Scientist: The target is the PatA-like N-terminal domain-containing protein from Anaeromyxobacter.

Target sequence: MGAQNPPPCVVRLDDVETLDSAASDRLLALAREAATGELTCYCASGRMQLYLQRGRVAWASDPRHQRAFTAHLKEHARVRAEDIEAVVDSCRATGRPIGETLIERGLATEAQVRAALRHQIGLALHIGRCASKGELAFAPRNYADYDPRFTFGASELIDEEERTARANPTPAPRREPPGR

Starting minibinder sequence: RTQEELEAEYTALFKEFQRLERAGASEAELNAVEDKMYPVKREILDKFGLGAFPLLDEYLNFKDEQ

Predicted complex (target, then binder):
Amino acid sequence: MGAQNPPPCVVRLDDVETLDSAASDRLLALAREAATGELTCYCASGRMQLYLQRGRVAWASDPRHQRAFTAHLKEHARVRAEDIEAVVDSCRATGRPIGETLIERGLATEAQVRAALRHQIGLALHIGRCASKGELAFAPRNYADYDPRFTFGASELIDEEERTARANPTPAPRREPPGR
Amino acid sequence: RTQEELEAEYTALFKEFQRLERAGASEAELNAVEDKMYPVKREILDKFGLGAFPLLDEYLNFKDEQ
């Protein structure tokens, strides 16, 4: 307990248009340090978390903008909802990774699983970088090793997000709900 | 604490978050629940690894969708 007390890694962000440069700089610094742990953006609109292992991003979590991974698989990889449900139920019972299991069952390719995961991580990064005012905090952790196939470099994610933002001049997190 | 016990605690908080969100709770109320979720999530990750939590997260999100 004492050895894992909250680290003094809180960075308060001044009133700027976005968290953009501060979040990018922090993520790149953590990548250079080969850091393992959770980078959290605290802002008025919620918590966004990136999970790092040895400087690479392996997962993202945002309870308010969730389901991006499985939604992407359904929409872009055409994986049937019933098949995803079966895999999720099986993986929960066995503790095995969902992405690996989808590939093993021939339901999705490695490229499709990586694309869905990249989408989820990229969305969380974009929302966090576009939030006005907030705090960045990093909590060091000691995670078990993960499959490198399902991790992404910080520079890769930032470059992709910047390219998307330049092509779409809608910078604010104030987004229309996915209507339909 | 076992993985099952931690996941049950996280699941209860996840359901509370969803209830509050659907009820139109303020951002501060939602943030307060997330702050309770965060330590449980950290313990799951520390004890059982990165793969254990994304699986739980996607499971809960998928089941809530239905």

Colleague: All the structures and outcomes here are computed predictions, not measurements.

Scientist: What is your verdict on L45F in the first trial: a help, a hindrance, or neither?

Colleague: Neither, by prediction, so the starting design remains the running best. Leu45, in the binder's second helix, rests against target Glu38 and Tyr51. Phenylalanine keeps only the Tyr51 contact, and its extra bulk seems to add nothing.

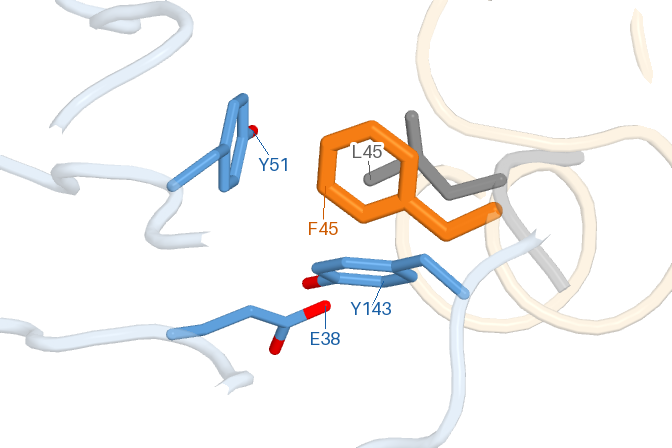
L45F near target Glu38, Tyr51 and Tyr143, with the old side chain gray, the new one orange and target residues blue. Throughout, dashed lines are the polar contacts of just the one model drawn; the discussion ignores those that don't recur across predictions.

Scientist: If we introduce L30E, should we expect the binder to improve?

Colleague: No, expect no meaningful change, and leucine stays. In the second helix, binder Leu30 lies against target Arg64, and glutamate turns that contact into a salt bridge. The attraction may only repay the cost of drawing charged groups out of water.

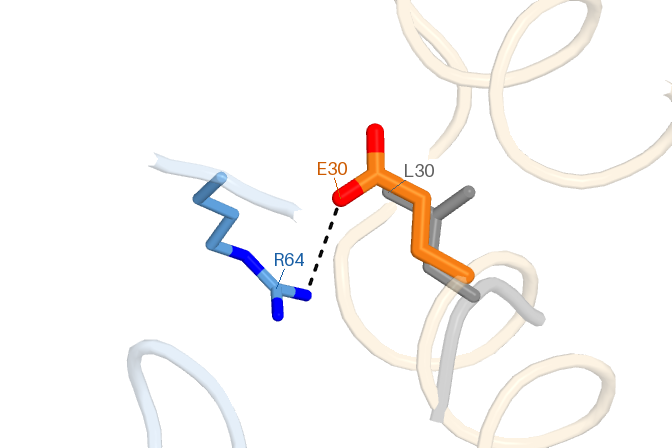
L30E beside target Arg64.

Scientist: Up, down, or flat: how does P54I affect predicted binding?

Colleague: Up, by a lot, making this the running best. Pro54, in the binder's third helix, touches target Trp59, while isoleucine also reaches target Ala58 and Tyr146. The larger hydrophobic side chain probably fills this aromatic patch better, and replacing proline may also suit the helix.

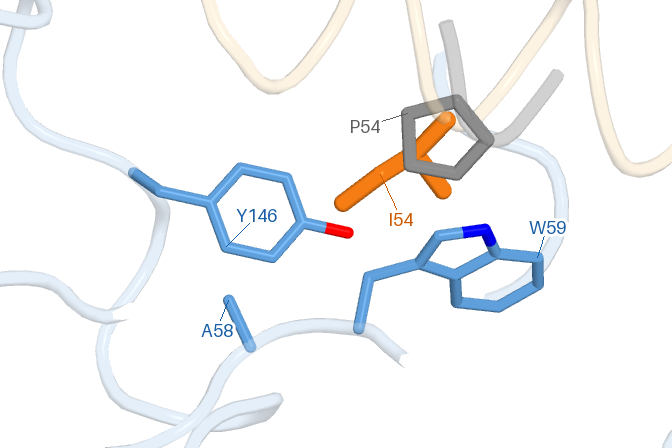
P54I among target Ala58, Trp59 and Tyr146.

Scientist: Is N61Y predicted to bind less well than the running best?

Colleague: No, just as well, but it isn't kept. Asn61, in the binder's third helix, hydrogen bonds to target Arg175. Tyrosine instead meets target Trp59 and Gln120 and bonds to the backbone of target Asp62. Polar contacts come and go elsewhere, so gains and losses may cancel.

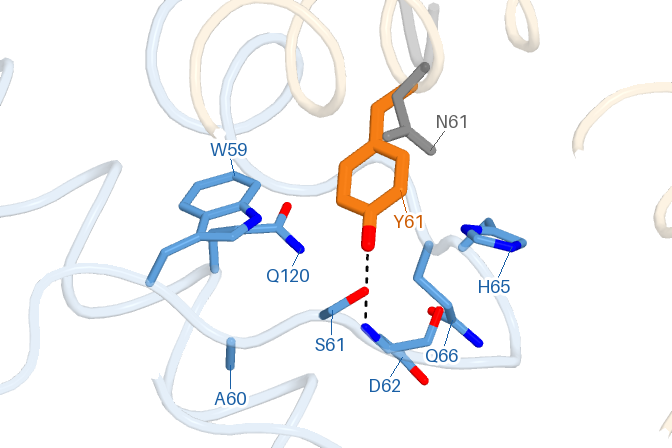
N61Y with target Trp59, Asp62 and Gln120.

Scientist: Would you call E27D a help, a hindrance, or neither?

Colleague: Neither in the model, so the running best stands. Glu27, in the binder's second helix, touches target Ser45 and forms salt bridges with target Arg64 and Arg174. The shorter aspartate loses Arg174 but picks up target Ala44, apparently an even trade.

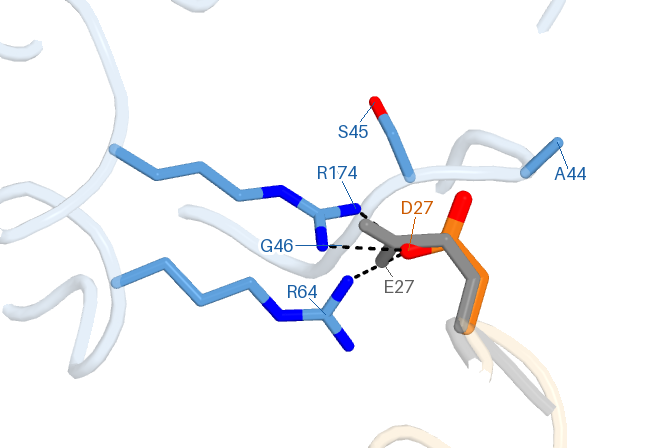
E27D near target Ala44, Ser45, Arg64 and Arg174.

Scientist: Should we expect an improvement from E58Q?

Colleague: Yes, improvement is expected, and it joins P54I in the running best. Glu58, in the binder's third helix, sits against target Trp59, Phe69 and Ile98, and glutamine keeps the aromatic contacts. Burying a charge among hydrophobic groups is costly, so a neutral amide of similar size plausibly fits better.

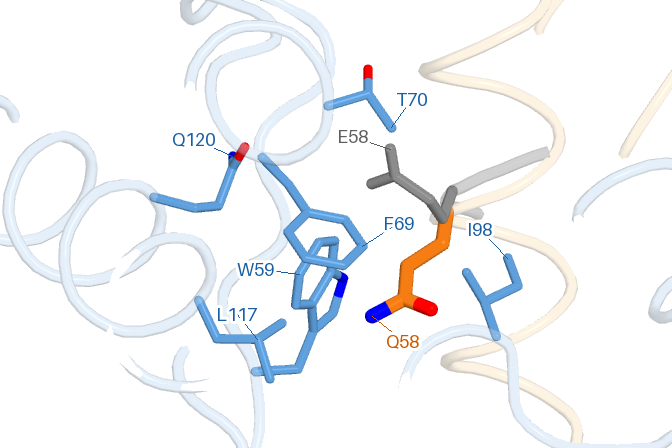
E58Q with target Trp59, Phe69 and Ile98.

Scientist: Does E27D/E34D send predicted binding up, down, or leave it flat?

Colleague: Up, and both substitutions are carried forward. In the second helix, binder Glu34 pairs with target Arg64 but lies near the like-charged target Asp62. Asp34 instead pairs with target Arg47 and touches target Gly46, while binder Asp27 firms up faint contacts with target Ala44 and Ser45. Relief of repulsion may contribute. E27D alone makes no difference on the earlier design, but E34D has no trial of its own, so the credit goes to the pair.

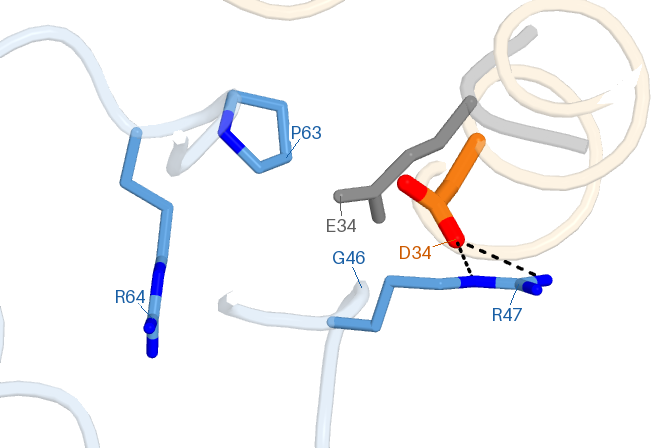
E34D with target Gly46, Arg47, Pro63 and Arg64.

Scientist: Does F14H bind less well than the running best in the model?

Colleague: No, about as well, and phenylalanine stays. Phe14, in the binder's first helix, leans on target Pro63, which histidine only grazes. A smaller, more polar ring seems tolerable here.

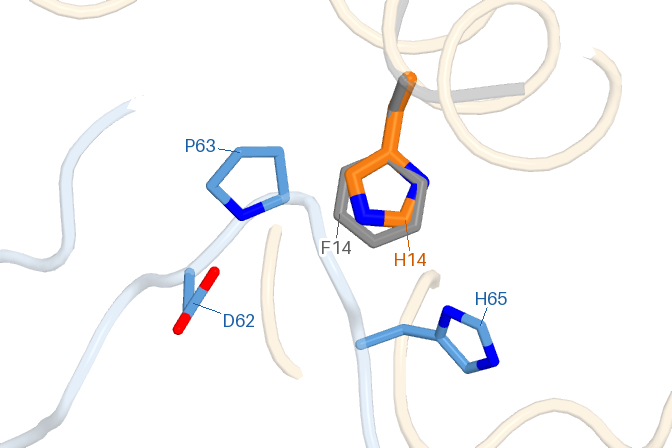
F14H near target Asp62, Pro63 and His65.

Scientist: What's the verdict on D57E: help, hindrance, or neither?

Colleague: Neither is predicted, so it is set aside. Asp57, in the binder's third helix, lies against target Trp59 and hydrogen bonds to it and to target Ser61. Glutamate does the same, suggesting that either length can place the carboxylate.

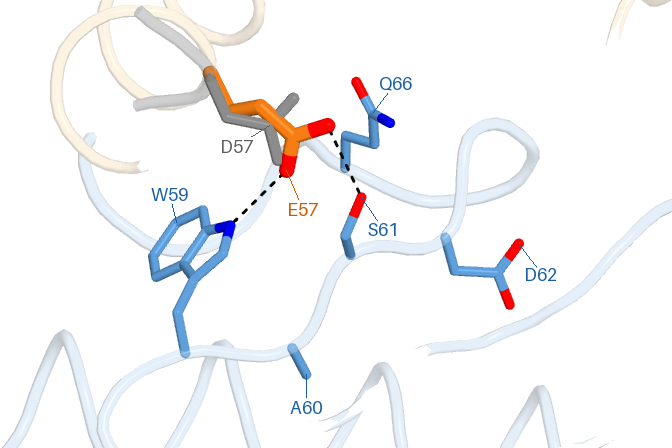
D57E beside target Trp59 and Ser61.

Scientist: If we introduce F14I, should the binder improve?

Colleague: No, expect a decline, so binder Phe14 stays. Isoleucine only brushes target Pro63 and Gln66. Histidine also loosens the Pro63 contact without a penalty, so that loss alone can't explain it. Perhaps this position suits a flat ring better than a branched aliphatic side chain.

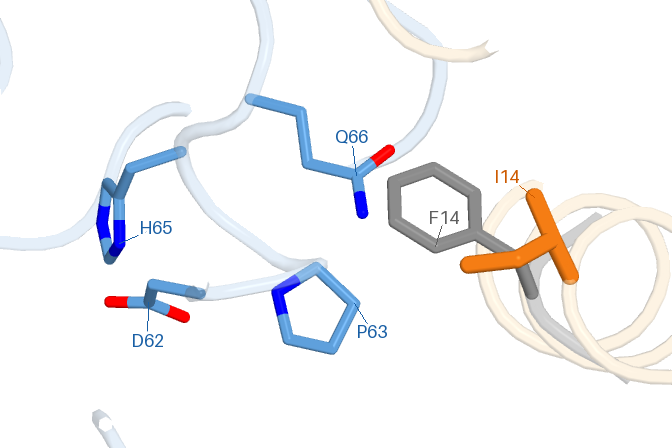
F14I near target Pro63 and Gln66.

Scientist: Up, down, or flat for L45A?

Colleague: Flat, as computed, and it isn't adopted. Binder Leu45 now contacts target Tyr51 and Tyr143. Alanine retains only Tyr143, and the binder shifts on the target. With phenylalanine also tolerated, size appears to matter little here.

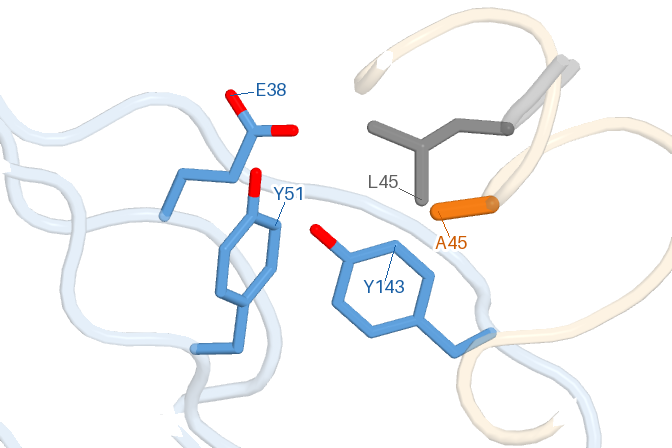
L45A with target Glu38, Tyr51 and Tyr143.

Scientist: Is Q66R expected to bind less well than the running best?

Colleague: No, just as well, and glutamine stays. Binder Gln66 ends the chain in a loop, and neither it nor arginine makes a lasting contact with the target, which probably explains the indifference.

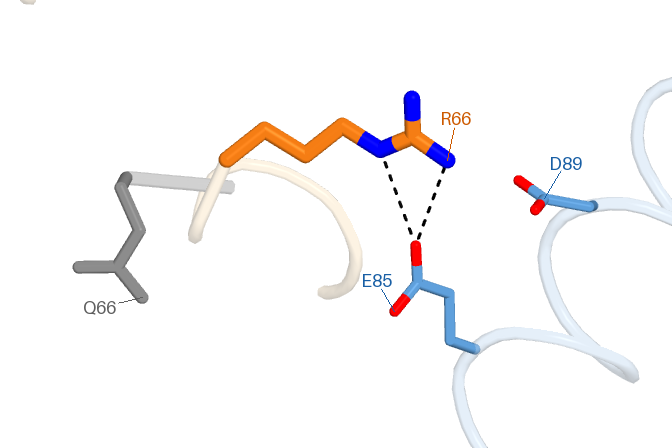
Q66R with target Glu85 and Asp89, the old binder overlaid on the new pose.

Scientist: Does M37I help, hinder, or do neither?

Colleague: Neither, the prediction says, so methionine remains. Met37, in the binder's second helix, rests on target Pro63, which isoleucine hardly reaches. Binder Phe17 gains a contact with target Gly46, which may compensate.

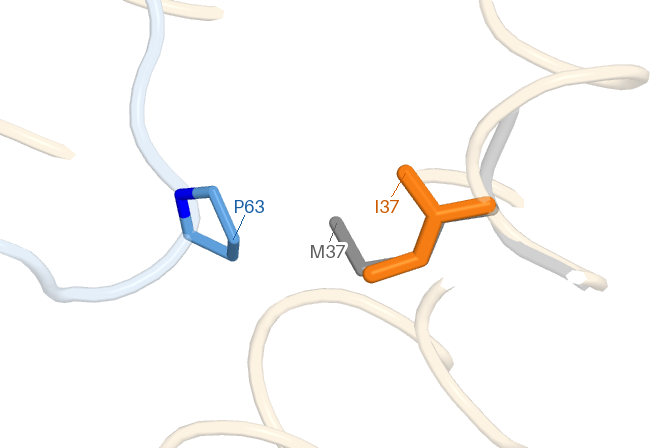
M37I beside target Pro63.

Scientist: Should we expect M37Y/L60Y to improve things?

Colleague: No, a decline is expected, and both are dropped. Binder Tyr37 loses methionine's contact with target Pro63. In the third helix, binder Leu60 has no stable target partner, and tyrosine merely skims target Arg92. The bulky rings may be hard to accommodate, but this trial can't say which substitution is responsible.

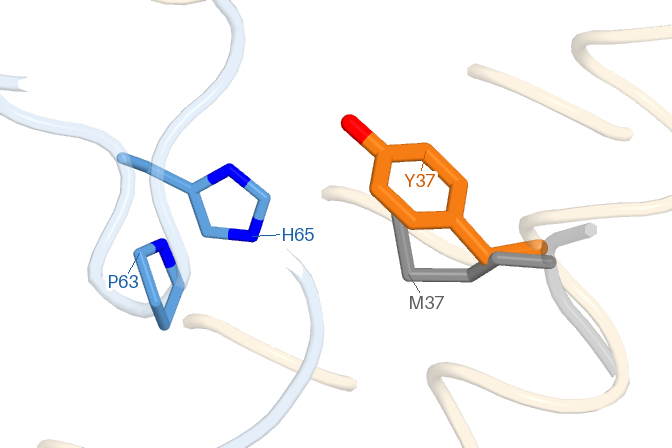
M37Y near target Pro63 and His65.

Scientist: Which way does F17H move predicted binding: up, down, or flat?

Colleague: Flat, leaving the running best unchanged. Phe17, in the binder's first helix, lies against target Pro63 and Arg64. Histidine instead hydrogen bonds to the Pro63 backbone and touches target His65, so a polar interaction seems to make up for lost packing.

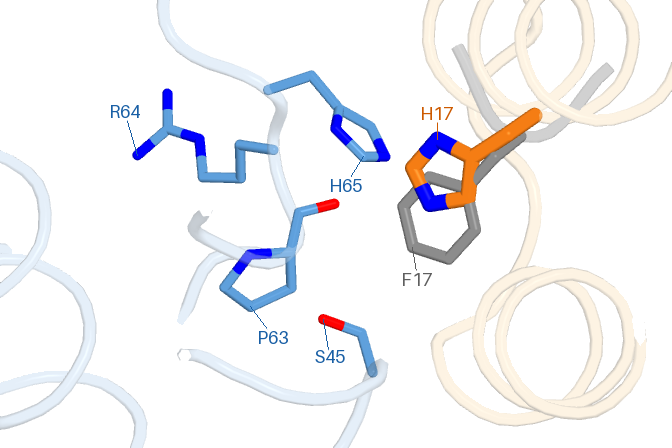
F17H with target Pro63, Arg64 and His65.

Scientist: Does K41L bind less well than the running best?

Colleague: Yes, it is predicted to bind less well, so lysine stays. Lys41, in the binder's second helix, hydrogen bonds to target Gln49 and Ser61. Leucine's side chain can't donate such bonds and makes only glancing contact with target Gln49 and Tyr51. This polar spot likely needs lysine's reach and amino group.

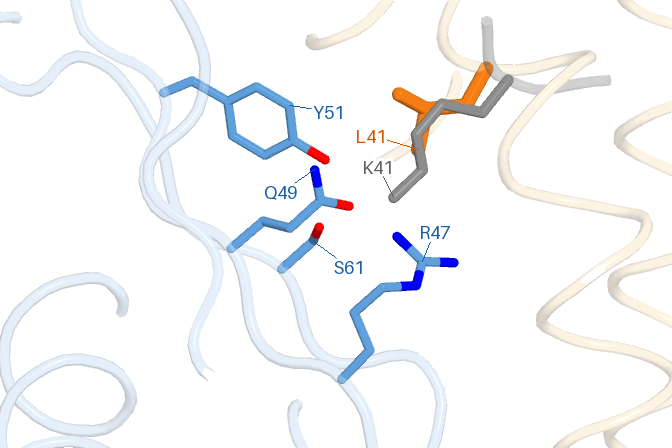
K41L among target Gln49, Tyr51 and Ser61.

Scientist: And your verdict on E65R: a help, a hindrance, or neither?

Colleague: Neither in the model, and it isn't kept. Glu65, in the binder's closing loop, has only slight contact with target Arg67. Arginine gains a hydrogen bond to target Gln66 but brings positive charge near Arg67, and those effects may offset each other.

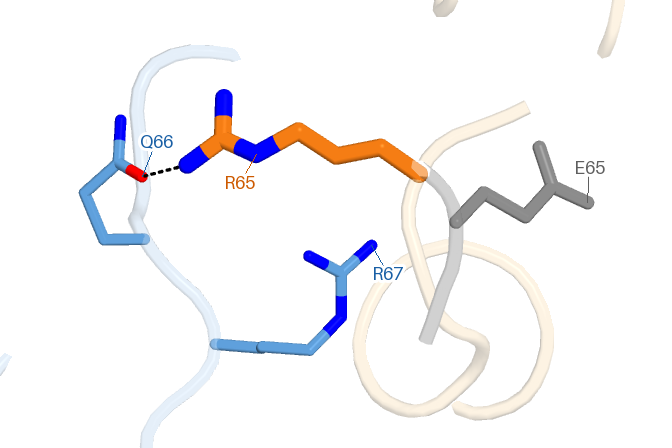
E65R beside target Gln66 and Arg67.

Scientist: Which design comes out best overall?

Colleague: The one carrying E27D/E34D/P54I/E58Q. It is predicted to bind far better than the start, with a confidently modelled interface.

Final sequence: RTQEELEAEYTALFKEFQRLERAGASDAELNAVDDKMYPVKREILDKFGLGAFILLDQYLNFKDEQ

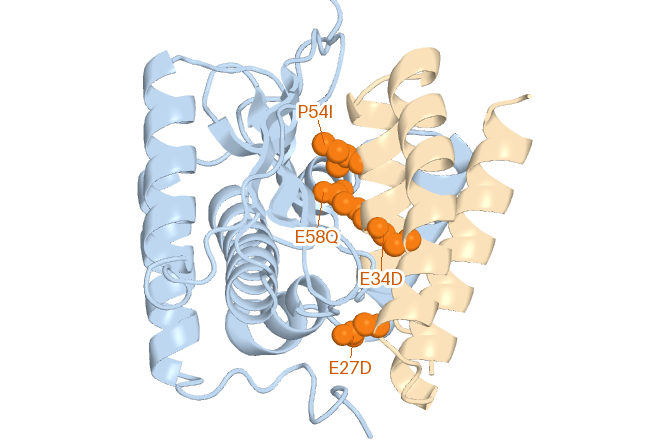
The final complex, with the target pale blue, the binder pale orange and the side chains that differ from the start as orange spheres.

Scientist: So what does this target want from a binder?

Colleague: The predictions favor a third helix that covers the hydrophobic surface around target Trp59. That means a substantial hydrophobic side chain such as isoleucine at binder position 54, a neutral amide at 58, and a hydrogen-bonding carboxylate of either length at 57. Binder Leu55 and Phe62 also cover this region, though no trial varies them.

Along the second helix, they favor binder Lys41 reaching target Gln49 and Ser61, and the short acids Asp27 and Asp34 together, meeting the target stretch from Ala44 to Arg47. In the first helix, they favor a ring at binder position 14, near target Pro63.

They argue against a negative charge at binder position 58, leucine at 41, isoleucine at 14, and tyrosines at 37 and 60 together. Resizing binder position 45 or putting arginine at the chain's end brings no predicted gain, and a new salt bridge or hydrogen bond alone is no promise of improvement.